# Fitting a minibinder to an archaeal M67 peptidase

The surface this binder covers is a patch of largely hydrophobic side chains on two helices, bordered by loops and charged residues. It belongs to an M67 family peptidase from a Candidatus Bathyarchaeota archaeon, and the 65-residue minibinder lies across it using its own second and third helices.

Target sequence: MIMELNKDQADLLISESRKKYPKEACGALFGSICEEKVYVKKVALLKNLLDSENRFQMDPTEFLKSLLDAEKKGLQHVGFFHSHPLNTRPSAVDLEYMKLWPEIIWLIISPLNCRMAAYQIIDGRLREVSVKVEINGKCLKK

Starting binder: NEEEAVRREAESIIERMPGAFAYILRALLERFEENPTEETLELLRIMITRARIEEERLRRREERQ

In silico complex, binder last:
Amino acid sequence: MIMELNKDQADLLISESRKKYPKEACGALFGSICEEKVYVKKVALLKNLLDSENRFQMDPTEFLKSLLDAEKKGLQHVGFFHSHPLNTRPSAVDLEYMKLWPEIIWLIISPLNCRMAAYQIIDGRLREVSVKVEINGKCLKK
Amino acid sequence: NEEEAVRREAESIIERMPGAFAYILRALLERFEENPTEETLELLRIMITRARIEEERLRRREERQ
């Protein structure tokens, strides 16, 4: 499984994560799935209801409004994102939430080092998802 | 009344369905209890309908095995 972003999406995610630092930014990802690729076409920045550096709770009303809007445009919910100040690994709390959403991709951003990692739960097990960033038909590596 | 019917249905689904549906419904119901708006009530109705559709889809799959 590969999650594909364009440069503008990647820049937006980093910028918002830096803006919220040291608190966690969060949101939803909408797009399409074709074969082994998930194409992110819309990033919805959502309010984090917790004022915490290591926890987040997205606003359910904003999430649902974003979901309904994306579905009207022919997009599906493919993932969530949130930021960690120091690393891109899921916390124990993250894993608890991820288990509620099997197969949904979780993109974790570390804004201080401009790194991203993605994960999903498949058959109750954590799996890493490859992240690619495209620019004018080219992938950014690193 | 209609608001009470929506509340009872949401609570019933929350008890029957684990996972994301129950999580979202619980969060919406809490928001509605704090600040009852037509927007939140409509979102509750939408989520109840989606949960019922998903339950029926799962029930039909089990019957066909």

All structures and binding effects here come from computer modelling, not measurement. Each mutant carries swaps in the binder and is compared with the parent sequence, the best design up to that point.

## 1. What does I24L do?

Predicted binding is stronger. On the binder's second helix, I24 rests against the target's F63, L64 and W101. Leucine keeps F63 and W101 but gives up L64, as does the binder's L43. These losses don't explain the gain, though leucine generally suits a helix better than β-branched isoleucine. I24L enters the parent sequence.

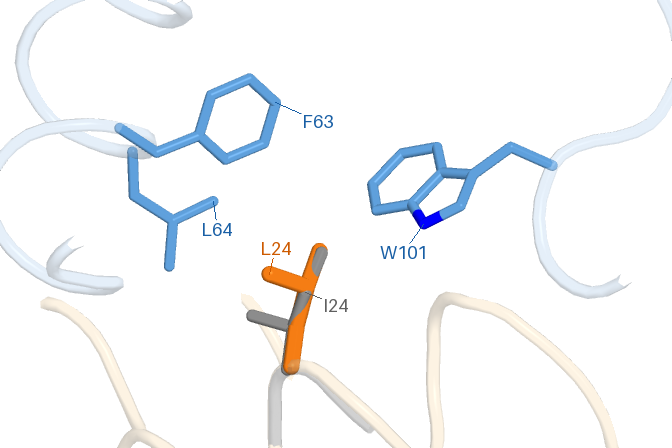
I24L beside the target's F63, L64 and W101, with the old side chain gray, the new one orange and target residues blue. Only one of the repeated predictions is pictured each time, with dashes for its possible hydrogen bonds; the discussion ignores those that don't recur across predictions.

## 2. How do F21E, A27Q and R31K fare together?

The mutant outperforms its parent in silico. Q27 stays on the target's P60 and, unlike alanine, can hydrogen-bond to Q57. K31 keeps arginine's salt bridge to the target's D59 and also leans on T61, while position 21 has no lasting contact either way. The binder's L43 picks up target residues L64 and K65, and its L28 leaves L64. The added hydrogen bond may help, but no swap can be credited alone. All three carry forward.

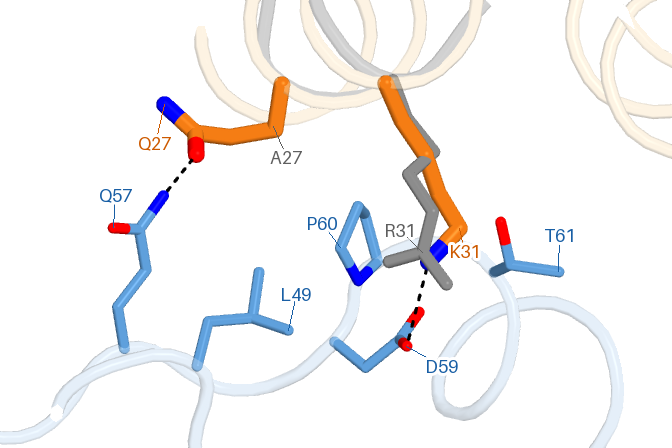
R31K and A27Q with the target's L49, Q57, D59, P60 and T61.

## 3. What comes of R26K, E62A and E63R?

Predicted binding is essentially unchanged. Position 26 on the binder's second helix and positions 62 and 63 near its C-terminus make no sustained contact before or after, which probably explains the indifference. The parent sequence stays.

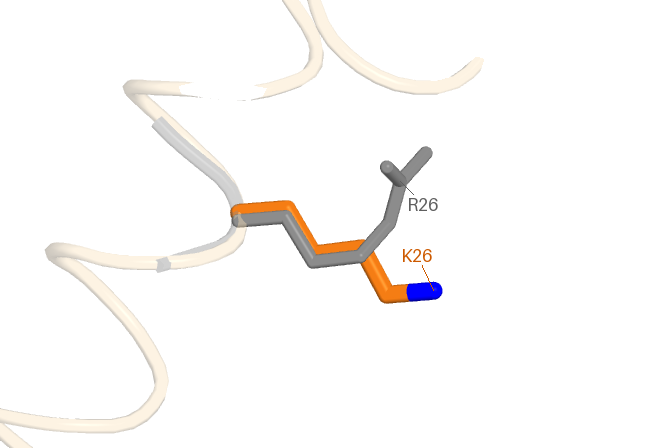
R26K, with no target residue near enough to draw.

## 4. What happens with L24I, L28F and K31V?

This mutant badly underperforms in silico. I24 still meets the target's F63 and W101, and F28 spreads from P60 onto T61 and L64. Short, uncharged V31, however, loses the salt bridge to D59 and only grazes P60 and T61. The hydrogen bond from the binder's Q27 also goes. Lost polar contacts and undoing I24L may both count against it.

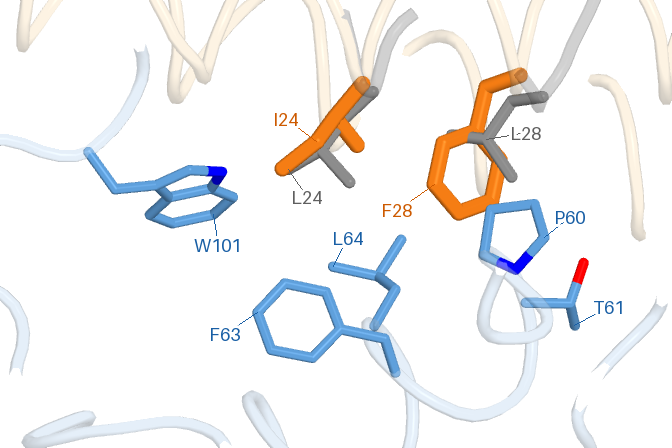
L28F and L24I with the target's P60, T61, F63, L64 and W101.

## 5. What is the effect of A20G?

Binding is predicted to be weaker. Near the start of the binder's second helix, A20 makes a backbone-to-backbone hydrogen bond with the target's L100 and sets its methyl group against W101. Glycine keeps the bond but loses the packing, a plausible cost in this parent sequence. Alanine stays.

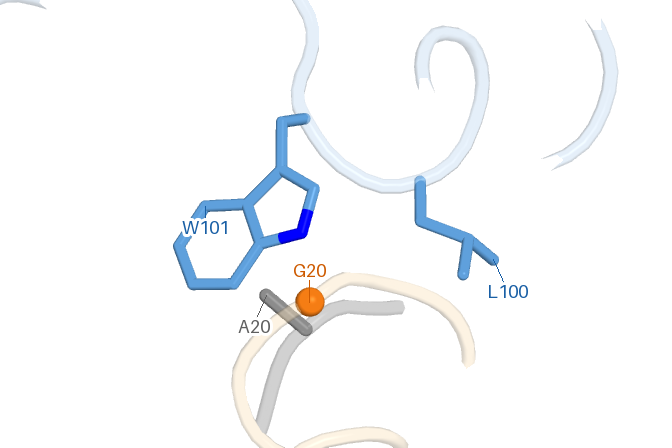
A20G next to the target's L100 and W101.

## 6. Where do G19P, L24G and R50E lead?

Predicted binding is far weaker, and the model finds no reliable placement for the binder. In the parent, loop residue G19 brushes the target's L100, L24 covers F63 and W101, and R50 pairs with E71. The swaps stiffen the loop, remove a hydrophobic side chain and would put acid opposite acid. Any of these could be responsible.

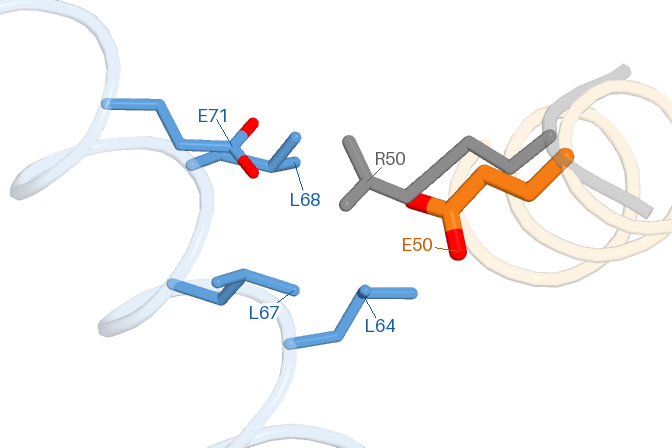
R50E, overlaid on the parent's pose, with the target's L64, L67, L68 and E71.

## 7. What about L43F, I46N and R50L?

The mutant falls far behind in silico, with no trustworthy bound structure. All three sites lie on the binder's third helix. In the parent, L43 sits on the target's T61, L64 and K65, I46 on L68, and R50 pairs with E71. Polar asparagine is a poor match for a leucine, and L50 cannot form a salt bridge, though the individual effects are unresolved.

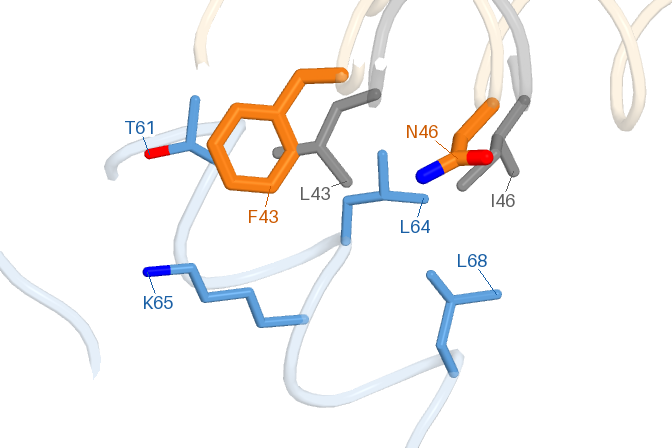
L43F and I46N with the target's T61, L64, K65 and L68.

## 8. How does T40I compare?

It performs about as well as the parent in silico. Threonine or isoleucine, this third-helix residue only skims the target's T61, so the extra hydrophobicity seems to have little to work on. Nearby packing shifts, with the binder's L28 replacing its L43 on the target's L64. The swap is not kept.

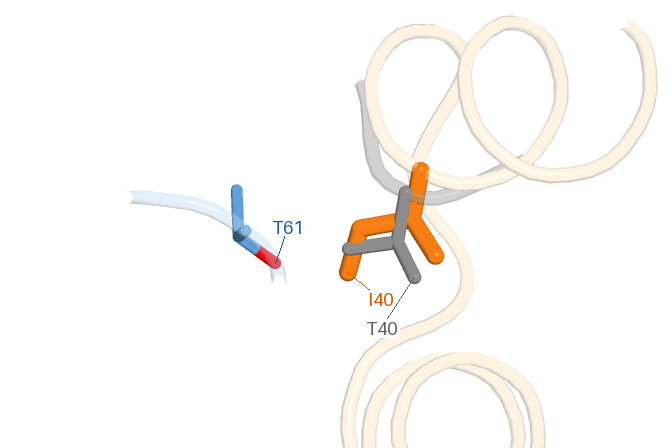
T40I beside the target's T61.

## 9. What does M47A change?

Predicted binding holds steady. The binder's M47 lies against the target's L64, which alanine hardly reaches. The binder's L28 moves onto L64 and may compensate, while its K31 gains the target's P60 and its L24 loses W101. Methionine looks dispensable, but the parent sequence stands.

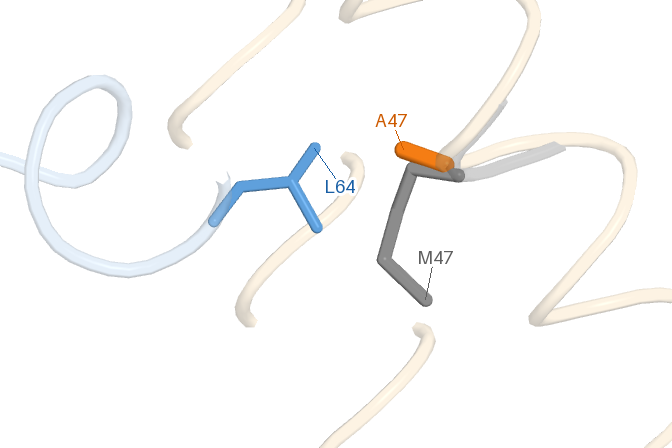
M47A beside the target's L64.

## 10. How do L43N, I46W and R50K play out?

Binding is predicted to be much weaker. Of the target's T61, L64 and K65, polar N43 retains only L64. Bulky W46 still meets L68, and K50 keeps the E71 salt bridge while adding L67. The binder's M47 also loses the target's L64. Poorer hydrophobic fit is a reasonable suspect, and keeping a positive charge at 50 is evidently not enough.

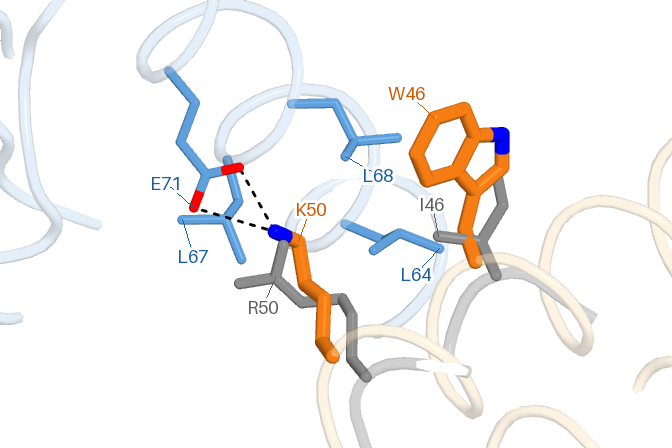
R50K and I46W with the target's L64, L67, L68 and E71.

## 11. What follows from R50H?

Predicted binding weakens sharply. The binder's long, charged arginine forms a salt bridge with the target's E71, whereas histidine, shorter and mostly neutral, makes only glancing contact with L68 and E71. New packing between the binder's I46 and the target's L64 does not make up for it. As a lone swap, this points directly to the value of R50.

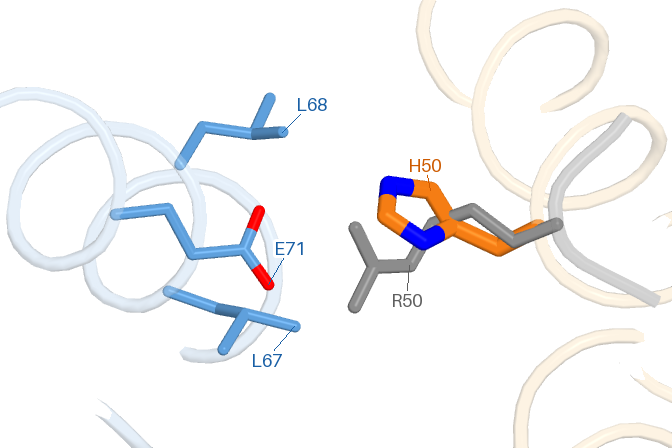
R50H with the target's L67, L68 and E71.

## 12. What do Y23S, L28I and M47F do?

The mutant underperforms severely in silico, and its position on the target is uncertain. The parent's Y23 lays its ring against the target's Y97 and L100, a surface serine is too small to cover. The other swaps reshape side chains that met P60 (from L28) and L64 (from M47). Losing the ring is a plausible cause, but it is not tested alone.

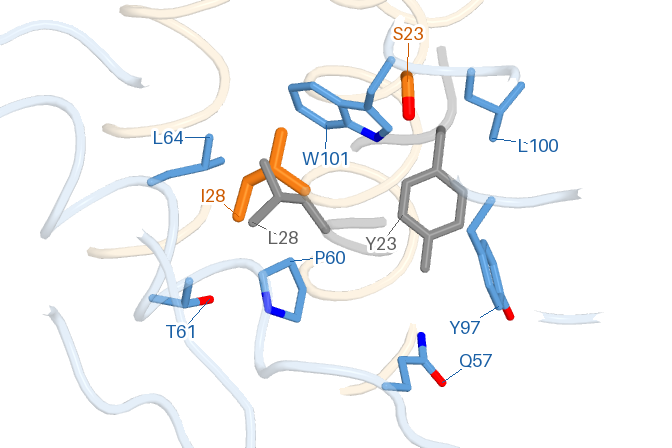
Y23S and L28I with the target's Q57, P60, T61, L64, Y97, L100 and W101.

## 13. How does the combination of A20G, E42D and M47A fare?

Predicted binding is stronger, although A20G alone underperformed and M47A alone was neutral. G20 keeps its backbone bond to the target's L100 but leaves W101, A47 leaves L64, and position 42 has no steady contact before or after.

Elsewhere, the binder's L24 trades the target's W101 for P60, its K31 also settles on P60, and its L28 gains L64. The Q27 hydrogen bond and K31 salt bridge disappear. Smaller side chains may together let the binder seat differently, favoring packing over those polar links. This becomes the parent sequence.

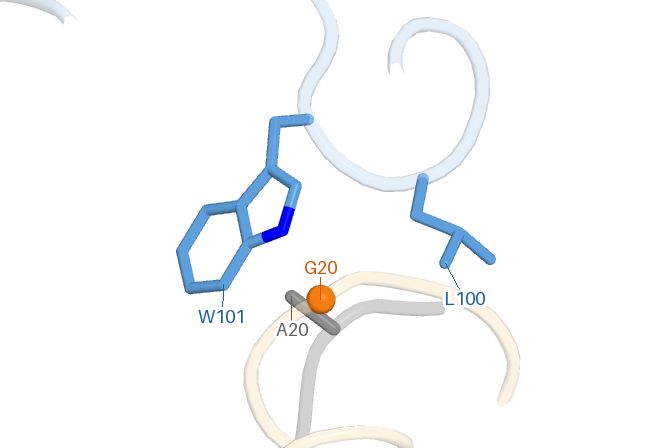
A20G with the target's L100 and W101.

## 14. What results from G20Q, K31F and E39I?

Predicted binding is far weaker, and no dependable complex emerges. Glutamine adds bulk where the binder's backbone meets the target's L100. Phenylalanine replaces a flexible lysine on P60, and isoleucine cannot reproduce E39's salt bridge to the target's K65. Crowding and lost charge are both possible causes.

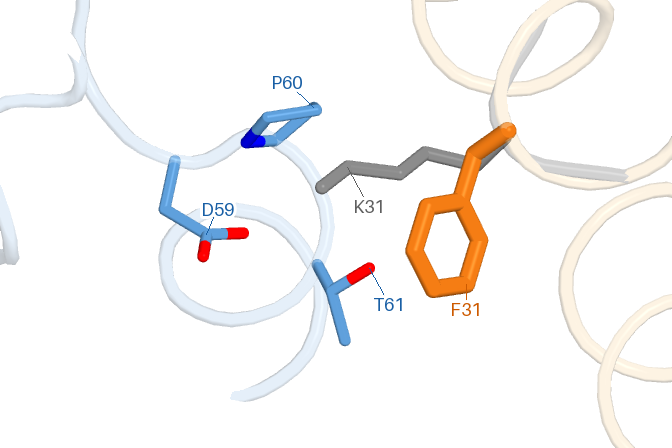
K31F, overlaid on the parent's pose, with the target's D59, P60 and T61.

## 15. What does G20A do in this parent sequence?

It underperforms in silico. Alanine regains the target's W101, and the binder's E39 adds packing on K65, but the backbone hydrogen bond to L100 is lost. Alanine made that bond in earlier designs, so the preference seems to depend on context: alongside D42 and A47, glycine may allow a closer approach. G20 stays.

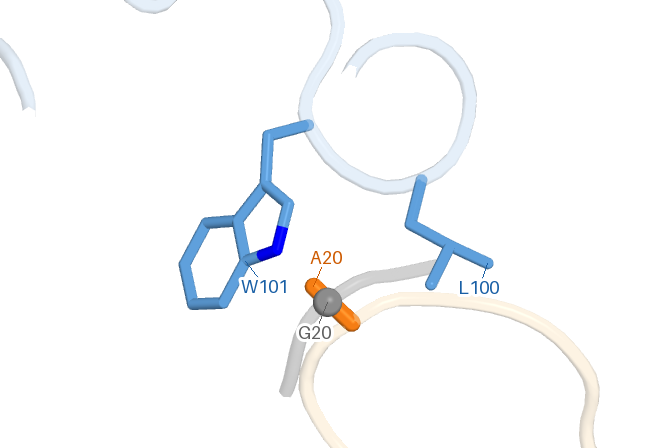
G20A next to the target's L100 and W101.

## 16. What is the effect of R61E?

Predicted binding barely moves. Near the end of the binder's third helix, R61 forms a salt bridge with E103 in a target loop, and glutamate makes no lasting contact. This peripheral pair appears to contribute little, perhaps because water competes for it. The parent keeps arginine.

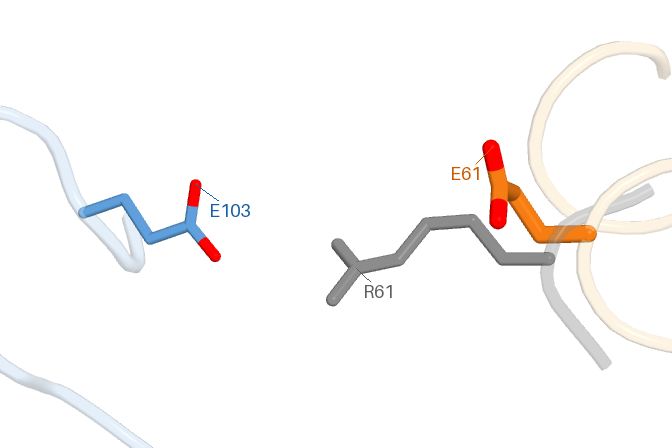
R61E with the target's E103.

## 17. What happens with G20A, E21N and K31R?

The mutant is much weaker in predicted binding. A20 touches the target's W101 and this time keeps the L100 backbone bond, while N21 loses glutamate's faint contact with W101. R31 exchanges P60 packing for a salt bridge to D59, and the binder's L28 comes off the target's L64. G20A is already unfavorable alone, and the lost packing may add to the cost.

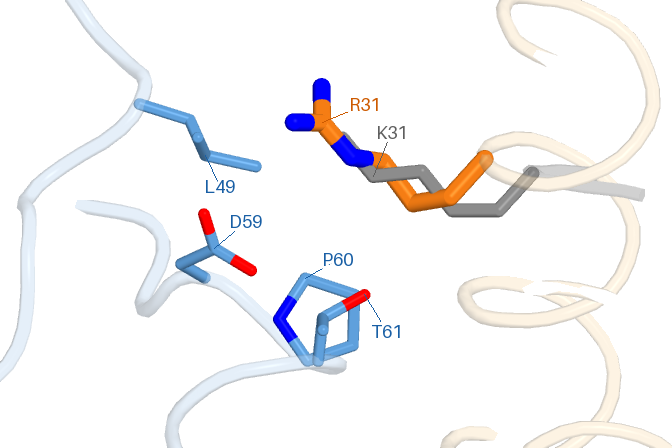
K31R with the target's L49, D59, P60 and T61.

## 18. How does L43F fare alone?

It is level with the parent in silico. Phenylalanine covers the same target residues as leucine, T61, L64 and K65, although the binder's E39 loses its salt bridge to K65. The site apparently has room for a larger hydrophobic group, hinting that the other swaps were the greater problem in mutant 7. Leucine is retained.

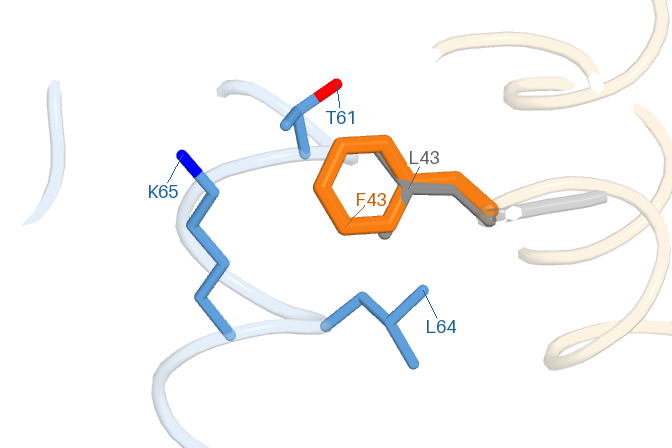
L43F with the target's T61, L64 and K65.

## What this target wants

The best design is mutant 13, which carries A20G, F21E, I24L, A27Q, R31K, E42D and M47A. It far outperforms the starting binder in silico, and its interface is modelled with confidence.

Final binder: NEEEAVRREAESIIERMPGGEAYLLRQLLEKFEENPTEETLDLLRIAITRARIEEERLRRREERQ

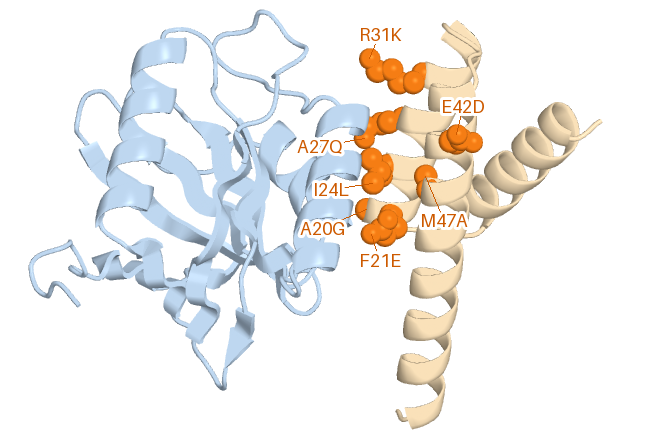
The final complex, with the target pale blue, the binder pale orange and side chains that differ from the start as orange spheres.

The predictions favor hydrophobic coverage of the target's P60, F63, L64 and L68. On the binder's second helix, that means leucines at 24 and 28, with Q27 and K31 also resting on P60 and the Y23 ring on Y97 and L100. On the third helix, it means leucine or phenylalanine at 43 and isoleucine at 46. Support for Y23, L28 and I46 comes only from contacts and combined swaps.

Binder position 20 does best small, with its backbone bonded to the target's L100. Glycine is favored alongside D42 and A47, and alanine without them.

The clearest charge preference is for the binder's R50 opposite the target's E71. Salt bridges to the target's D59, K65 and E103 look more expendable, and binder positions 26, 40, 61, 62 and 63 tolerate the swaps tried. The predictions argue against replacing R50 and, less directly, against polar residues at 43 or 46, stripping down the side chains at 23 or 24, and adding bulk at 20.